Target, a DUF4406 domain-containing protein from Megasphaera: MKKKRLFYVSHPYGGNPENEKAVQDIIDEMSGRKLRPNSFIFMPFGDDSKFVSPIHILGSLYDAIPYIDGLDLCLSLLRRCDGIILCGDWQHSRGCMAEYGYAKASGIPVFFFPREA

Starting design, an 86-residue minibinder: GSLKDIIKNEIIEILENNPDWETEILFKDEIGGKEKEVSLRLARSEDDDGLVEVVREVDGKEEETYLSFDELDKYLDKVLGKLIKD

The predicted pose of the binder on its target:
């Protein structure tokens, strides 16, 4: 039987609707196992993976609440996930780096869907 | 550390700590003058706790290799070195 796992999609946001589209495209590509040009994917194999996007779930609150309160909500969601997938230019995102640090501290496995090489 | 080293270390850590996980590195490589999709599936060996099974698949053909974690570190340096340019 395939294991059912839930993965947190970590992607820069900054209140930018283009990032919502980018995350949807990434989820579609991971689900279809589609490679971007000059890139690679590191992800789980052989399971029934599901993806959750804090941008799609909480993005509408970006301008409505303080940044740190939004981050707290995102980390609460991540805590319930089986893994994190670091996407886009995550190394230069305050939110992504906080999520990465949380995953490392809490033992949540880290996966990657890097941007084009 | 470099991005290559960060990603390599996360792959190794997952395999060290999660014997029931199977993972995959999926990429394109030039083989015989043509770009082909390569799947590297990585999982702890069911028969030997010290080994990682690496299954390389190209065009539906699979090759199986068993590596210690020390050998895997060197193998991933080579694979990720081609894929990650800083």
């Amino acid at each position: 039987m395939k294991k059912k796992r839930l993965f947190y999609v970590s992607h820069p946001y900054g209140g930018n609707p283009e990032n919502e589209k980018a995350v949807q495209d990434i989820i579609d590509e991971m689900s279809g196992r589609k490679l971007r040009p000059n890139s690679f994917i590191f992800m789980p194999f052989g399971d029934d993976s599901k993806f959750v996007s804090p941008i799609h779930i909480l993005g509408s609150l970006y301008d409505a609440i303080p940044y740190i309160d939004g981050l707290d909500l995102c980390l609460s969601l991540l805590r319930r996930c089986d893994g994190i997938i670091l996407c886009g230019d995550w190394q230069h995102s305050r939110g992504c780096m906080a999520e990465y640090g949380y995953a490392k501290a809490s033992g949540i496995p880290v996966f990657f869907f890097p941007r084009e090489a | 550390g470099s991005l290559k080293d960060i990603i390599k270390n996360e792959i190794i850590e997952i395999l060290e700590n999660n014997p029931d996980w199977e993972t995959e590195i999926l990429f394109k490589d030039e083989i015989g003058g043509k770009e082909k999709e390569v799947s590297l599936r990585l999982a702890r060996s069911e028969d030997d706790d010290g080994l990682v099974e690496v299954v390389r698949e190209v065009d539906g053909k699979e090759e199986e290799t068993y590596l210690s974690f020390d050998e895997l570190d060197k193998y991933l340096d080579k694979v990720l070195g081609k894929l990650i340019k800083d």

The site is largely hydrophobic. The binder's first helix lies against target F40, F42, F111 and F112, with Y100 and K104 alongside. Its first strand and the preceding loop form backbone hydrogen bonds with target I41, M43 and F45. All structures and binding effects described here are computed, not measured.

Mutations always refer to the binder. Each variant is made from, and compared with, the parent sequence, meaning the best design so far.

## Variant 1

Binder I14 touches target F42, P109 and F111, and T23 touches F42. Binder L26 lies against target R33 and I41, sharing a backbone hydrogen bond with the latter. What does I14M/T23W/L26F do?

Result: It is predicted to weaken binding, so the starting design remains the parent. M14 loses target F42, although W23 adds V110 and F111, and F26 adds L35. The larger side chains may fit less comfortably, but their effects cannot be separated.

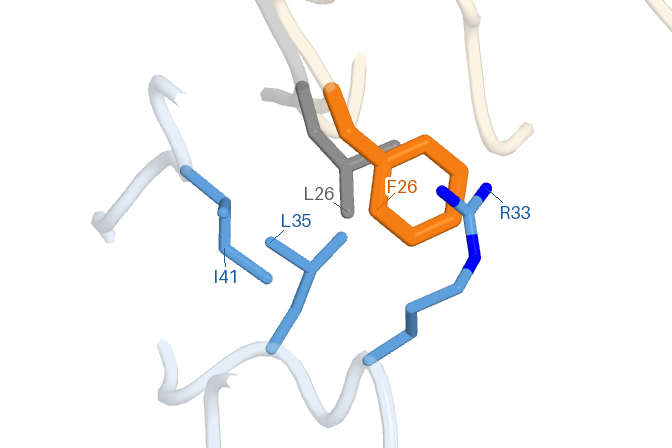
L26F beside target R33, L35 and I41, with the old side chain gray, the new one orange and target residues blue. Dashes in these pictures mark polar contacts in a single prediction; the text goes by what most predictions agree on, which may be fewer bonds.

## Variant 2

Binder loop residue E22 rests against target F45, and their backbones are hydrogen-bonded. How does E22M fare?

Result: The mutation is predicted to be tolerated, with little change, and is not kept. M22 makes both contacts, suggesting that the negative charge is dispensable.

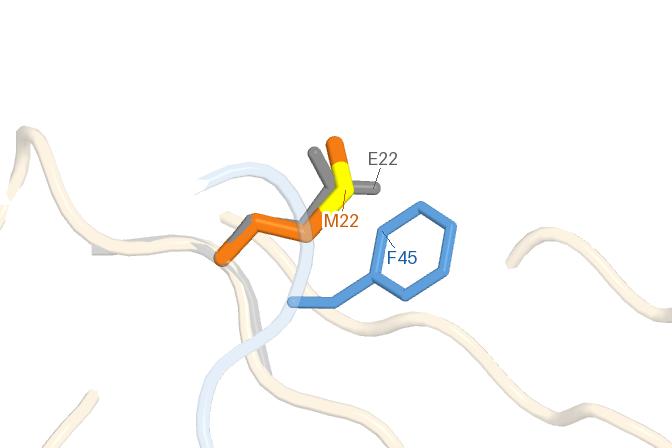
E22M beside target F45.

## Variant 3

Binder loop residue N18 only grazes target P109. In the strand, E24 forms a salt bridge with target R33, touches F45 and hydrogen-bonds to the M43 backbone. What follows from N18H/E24L?

Result: This pair is predicted to strengthen binding greatly and becomes the parent sequence. H18 settles against target P109. L24 gives up the salt bridge but keeps the backbone bond and lies against both M43 and F45, while binder L26 loses contact with target R33. Added nonpolar contact probably outweighs the lost charge pair, though neither mutation is tested alone.

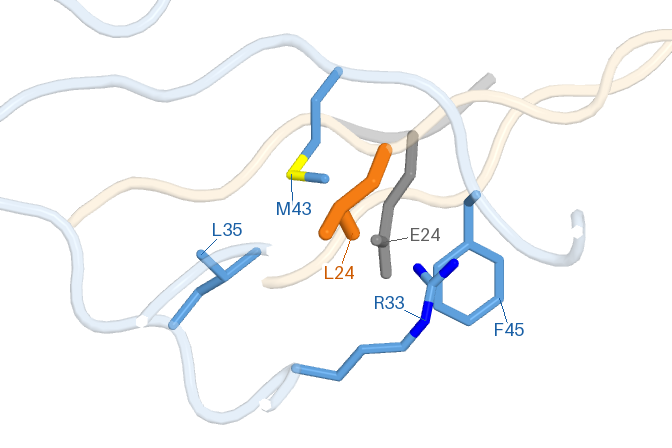
E24L with target R33, L35, M43 and F45.

## Variant 4

Binder loop residue D20 pairs with target K3 and R5. Binder L26 now nestles among target L35, P37 and I41. What is the effect of D20Q/L26G?

Result: The variant is predicted to be very damaging and is dropped. Neutral Q20 loses both salt bridges, and G26 loses the hydrophobic contacts and the backbone bond to target I41. Either loss could contribute, and glycine may also loosen the strand.

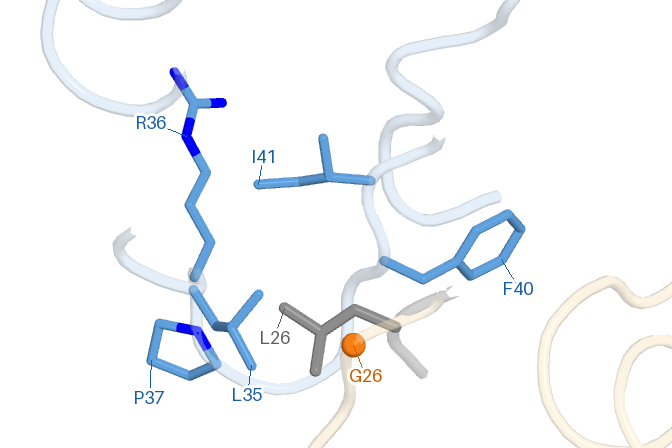
L26G with target L35, R36, P37, F40 and I41.

## Variant 5

In the first helix, binder I7 touches target F40 and F112, and I11 touches F42. What happens with I7N/I11P?

Result: Binding is predicted to weaken sharply, and the parent stands. No reliable bound arrangement emerges. Asparagine is a poor partner for these aromatic rings, and proline tends to break helices, so both are plausible causes.

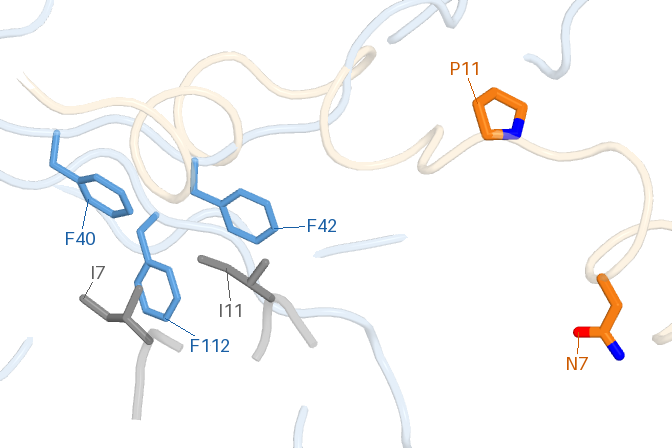
I7N/I11P overlaid on the parent's pose, with target F40, F42 and F112.

## Variant 6

Binder L26 contacts target L35, P37 and I41, with a backbone bond to I41. How does the similarly sized but polar L26N compare?

Result: It is predicted to be very harmful and is discarded. N26 keeps the backbone bond but loses the side-chain contacts. This single mutation suggests that strand pairing is not enough, and that the patch needs a hydrophobic partner.

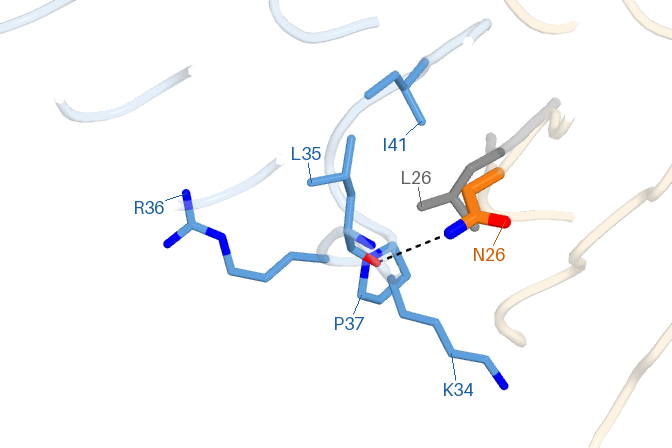
L26N with target K34, L35, R36, P37 and I41.

## Variant 7

Binder E22 still touches target F45 and bonds to its backbone. What does E22T do?

Result: This mutation is predicted to weaken binding greatly, and E22 stays. T22 retains both contacts, while binder I7 loses target F40. The local contacts do not explain the drop. Since methionine is tolerated, threonine's short, branched side chain may suit the loop poorly.

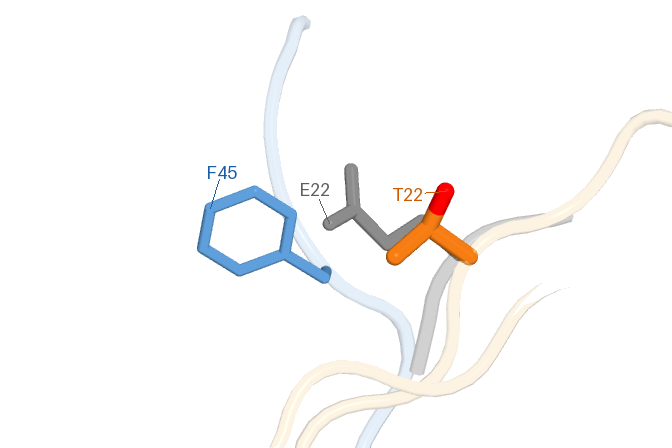
E22T beside target F45.

## Variant 8

Near the start of the helix, binder L3 touches target W90. In the strand, I25 touches target F40. What comes of L3T/I25M?

Result: The pair is predicted to be harmless but no real gain, so the parent is unchanged. T3 trades target W90 for a hydrogen bond to Q91, and M25 trades F40 for F42. Binder T23 gains target F111, while D20 loses its salt bridges. These exchanges may roughly cancel.

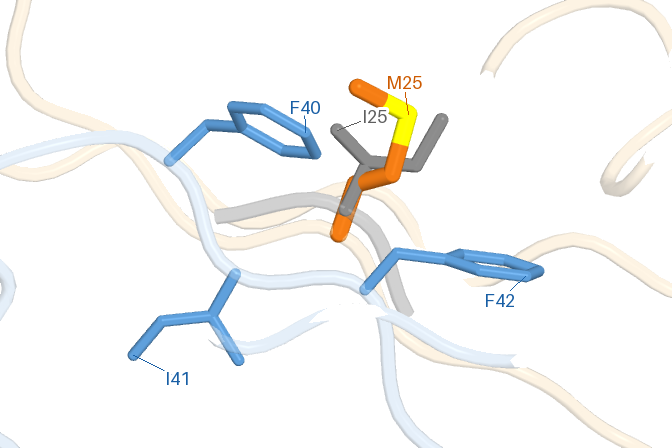
I25M with target F40, I41 and F42.

## Variant 9

Binder I11 touches target F42, and L83, in the second helix, touches F40. How does I11Y/L83G fare?

Result: The combination is predicted to be severely damaging and is set aside. Neither new residue holds a lasting target contact. Binder I14 and T23 also lose target F42, and D20 loses K3. Tyrosine may be too bulky here, while glycine removes a hydrophobic side chain and may destabilize its helix.

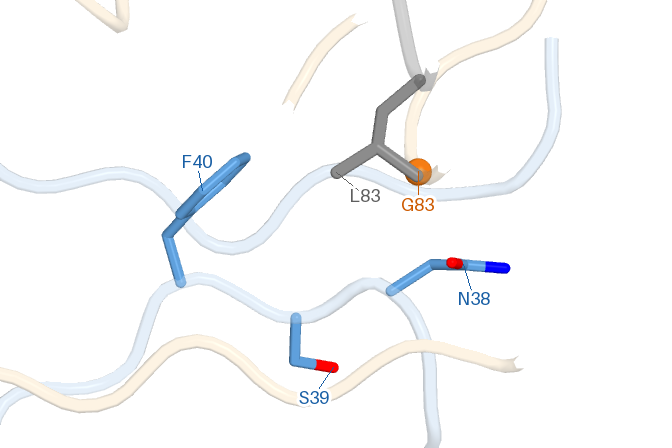
L83G with target N38, S39 and F40.

## Variant 10

Binder K85, in the tail, has no persistent contact with the target. What is the effect of K85F?

Result: It is predicted to be harmful and is not kept. F85 finds no stable partner either, so the contacts offer no explanation.

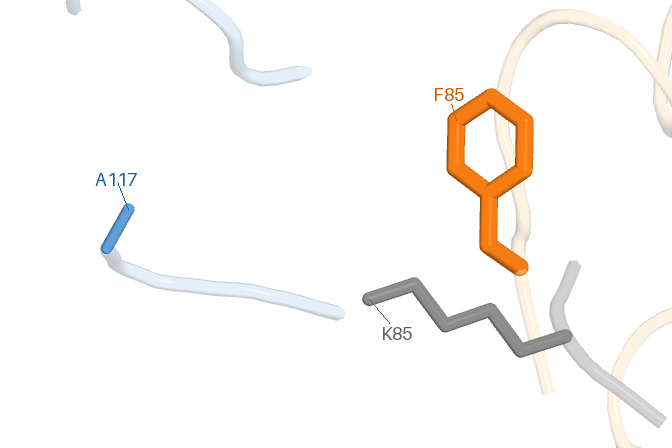
K85F with target A117.

## Variant 11

Binder loop residue W21 lies among target R5, F7, P109 and F111. R41, in the binder's second strand, rests on target F45. What follows from W21I/R41L?

Result: Binding is predicted to weaken considerably, leaving the parent in place. I21 reaches only target F111, and L41 no longer holds F45. Helix contacts shift too, with binder I7 moving from target F40 to F42. Both replacements probably lack the reach of the originals.

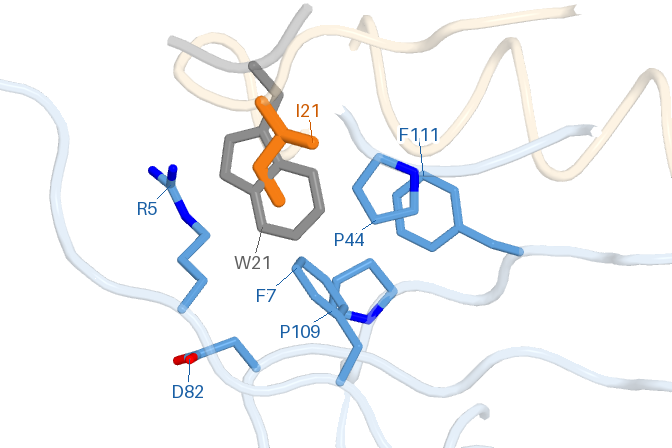
W21I with target R5, F7, P44, D82, P109 and F111.

## Variant 12

Binder I7 touches target F40 and F112, E13 forms a salt bridge with K104, and W21 sits against R5, F7, P109 and F111. What does I7V/E13D/W21Y do?

Result: The trio is predicted to be advantageous and becomes the parent sequence. V7 keeps both aromatic partners, while the shorter D13 only brushes target K104. Y21 keeps the tryptophan's contacts and adds a hydrogen bond to the target D82 backbone. Elsewhere, binder T23 gains target F111 and L3 loses W90. The new hydrogen bond is a plausible source of the gain, but no variant isolates it.

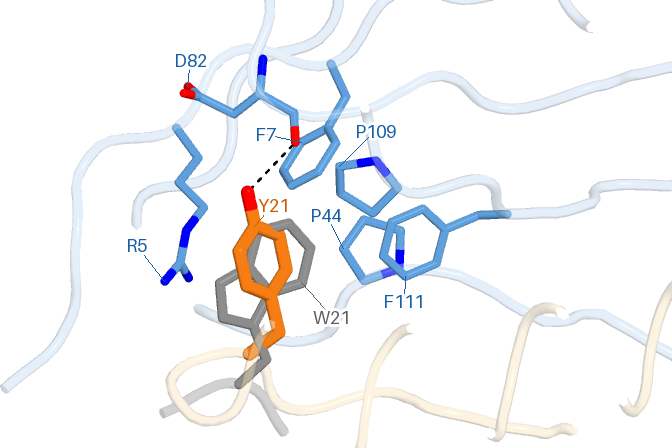
W21Y with target R5, F7, P44, D82, P109 and F111.

## Variant 13

Binder E10, in the helix, hydrogen-bonds to target Y100, forms a salt bridge with K104 and touches V110 and F112. Binder Y21 lies by target R5, F7, P109 and F111 and bonds to D82. What happens with E10V/Y21R?

Result: The pair is predicted to be highly damaging, yields no dependable pose and is dropped. Valine cannot make the glutamate's polar interactions, and arginine would bring a positive charge near target R5. Either could be responsible.

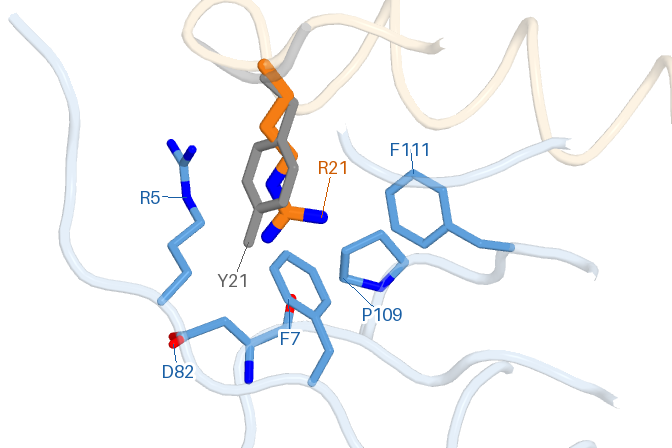
Y21R overlaid on the parent's pose, with target R5, F7, D82, P109 and F111.

## Variant 14

Binder I11 and T23 both touch target F42, and T23 also reaches F111. How does I11D/T23I compare?

Result: It is predicted to weaken binding drastically and is discarded. The model cannot place the binder with confidence. Burying aspartate against a phenylalanine is probably costly, although I23 may contribute too.

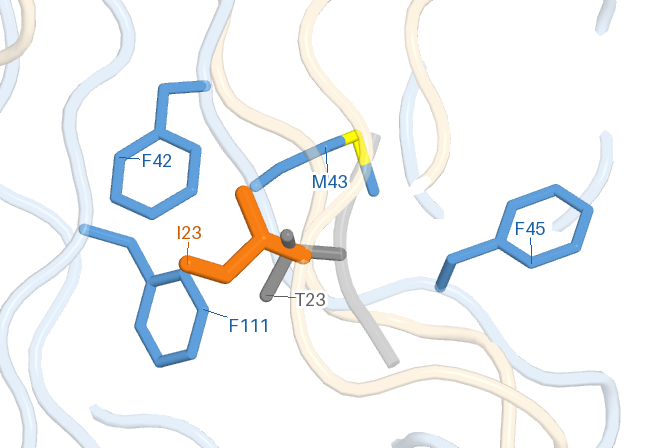
T23I overlaid on the parent's pose, with target F42, M43, F45 and F111.

## Variant 15

Binder I84, just past the second helix, touches target F40. What comes of I84A?

Result: The mutation is predicted to be harmful, so I84 stays. Alanine loses the contact. Binder I25 and L80 now reach target F40, but apparently do not make up for the missing side chain.

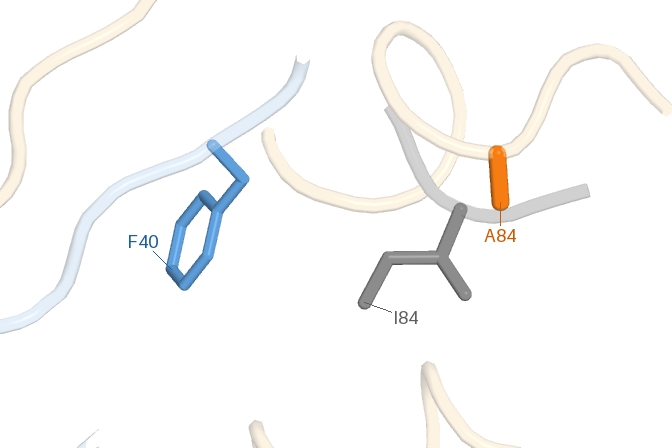
I84A beside target F40.

## Variant 16

In the current parent, binder strand residue I25 touches target F42. What is the effect of I25L?

Result: It is predicted to be helpful and is carried forward. L25 touches both target F40 and F42. Binder L3 regains target W90 and E10 adds contact with Y100, while Y21 loses F111. Leucine's shape probably lets it span two rings, where isoleucine and methionine each reach only one in their respective designs.

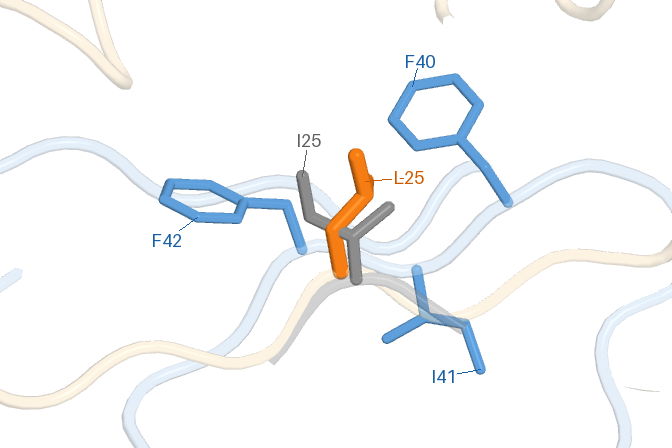
I25L with target F40, I41 and F42.

## What the target wants

Variant 16 is the best design overall. It carries V7, D13, H18, Y21, L24 and L25, and is predicted to bind far more strongly than the start, with a confidently modelled interface.

Final design: GSLKDIVKNEIIDILENHPDYETLLLFKDEIGGKEKEVSLRLARSEDDDGLVEVVREVDGKEEETYLSFDELDKYLDKVLGKLIKD

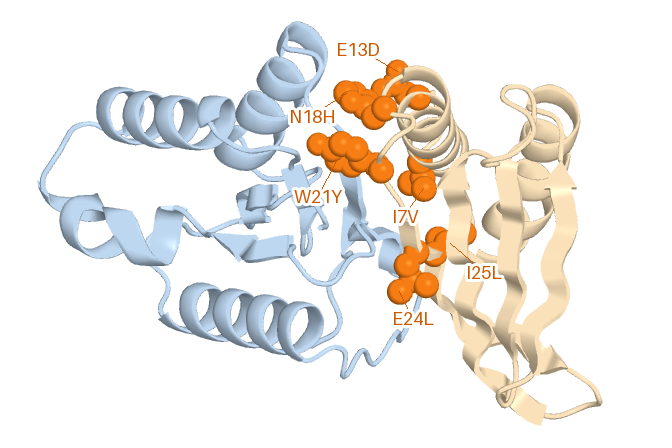
The final complex, with the target pale blue, the binder pale orange and side chains that differ from the start as orange spheres.

The predictions favor a binder strand that pairs with the target backbone at I41, M43 and F45 and covers the neighboring surface with hydrophobic side chains. Single mutations give the clearest support, favoring leucine at binder 25 across target F40 and F42, leucine at 26 against L35, P37 and I41, and isoleucine at 84 on F40.

Combined mutations point, less certainly, to aliphatic residues at binder 7, 11 and 14, leucine at 24 and histidine at 18. They also favor glutamate at 10 for target Y100 and K104, and an aromatic residue at 21, with tyrosine able to bond to target D82.

The predictions disfavor asparagine at binder 26, threonine at 22, alanine at 84 and phenylalanine at 85. They also caution against glycine at 26 or 83, and against proline, charge or a bulky ring at 11, although each of those appears only alongside another mutation.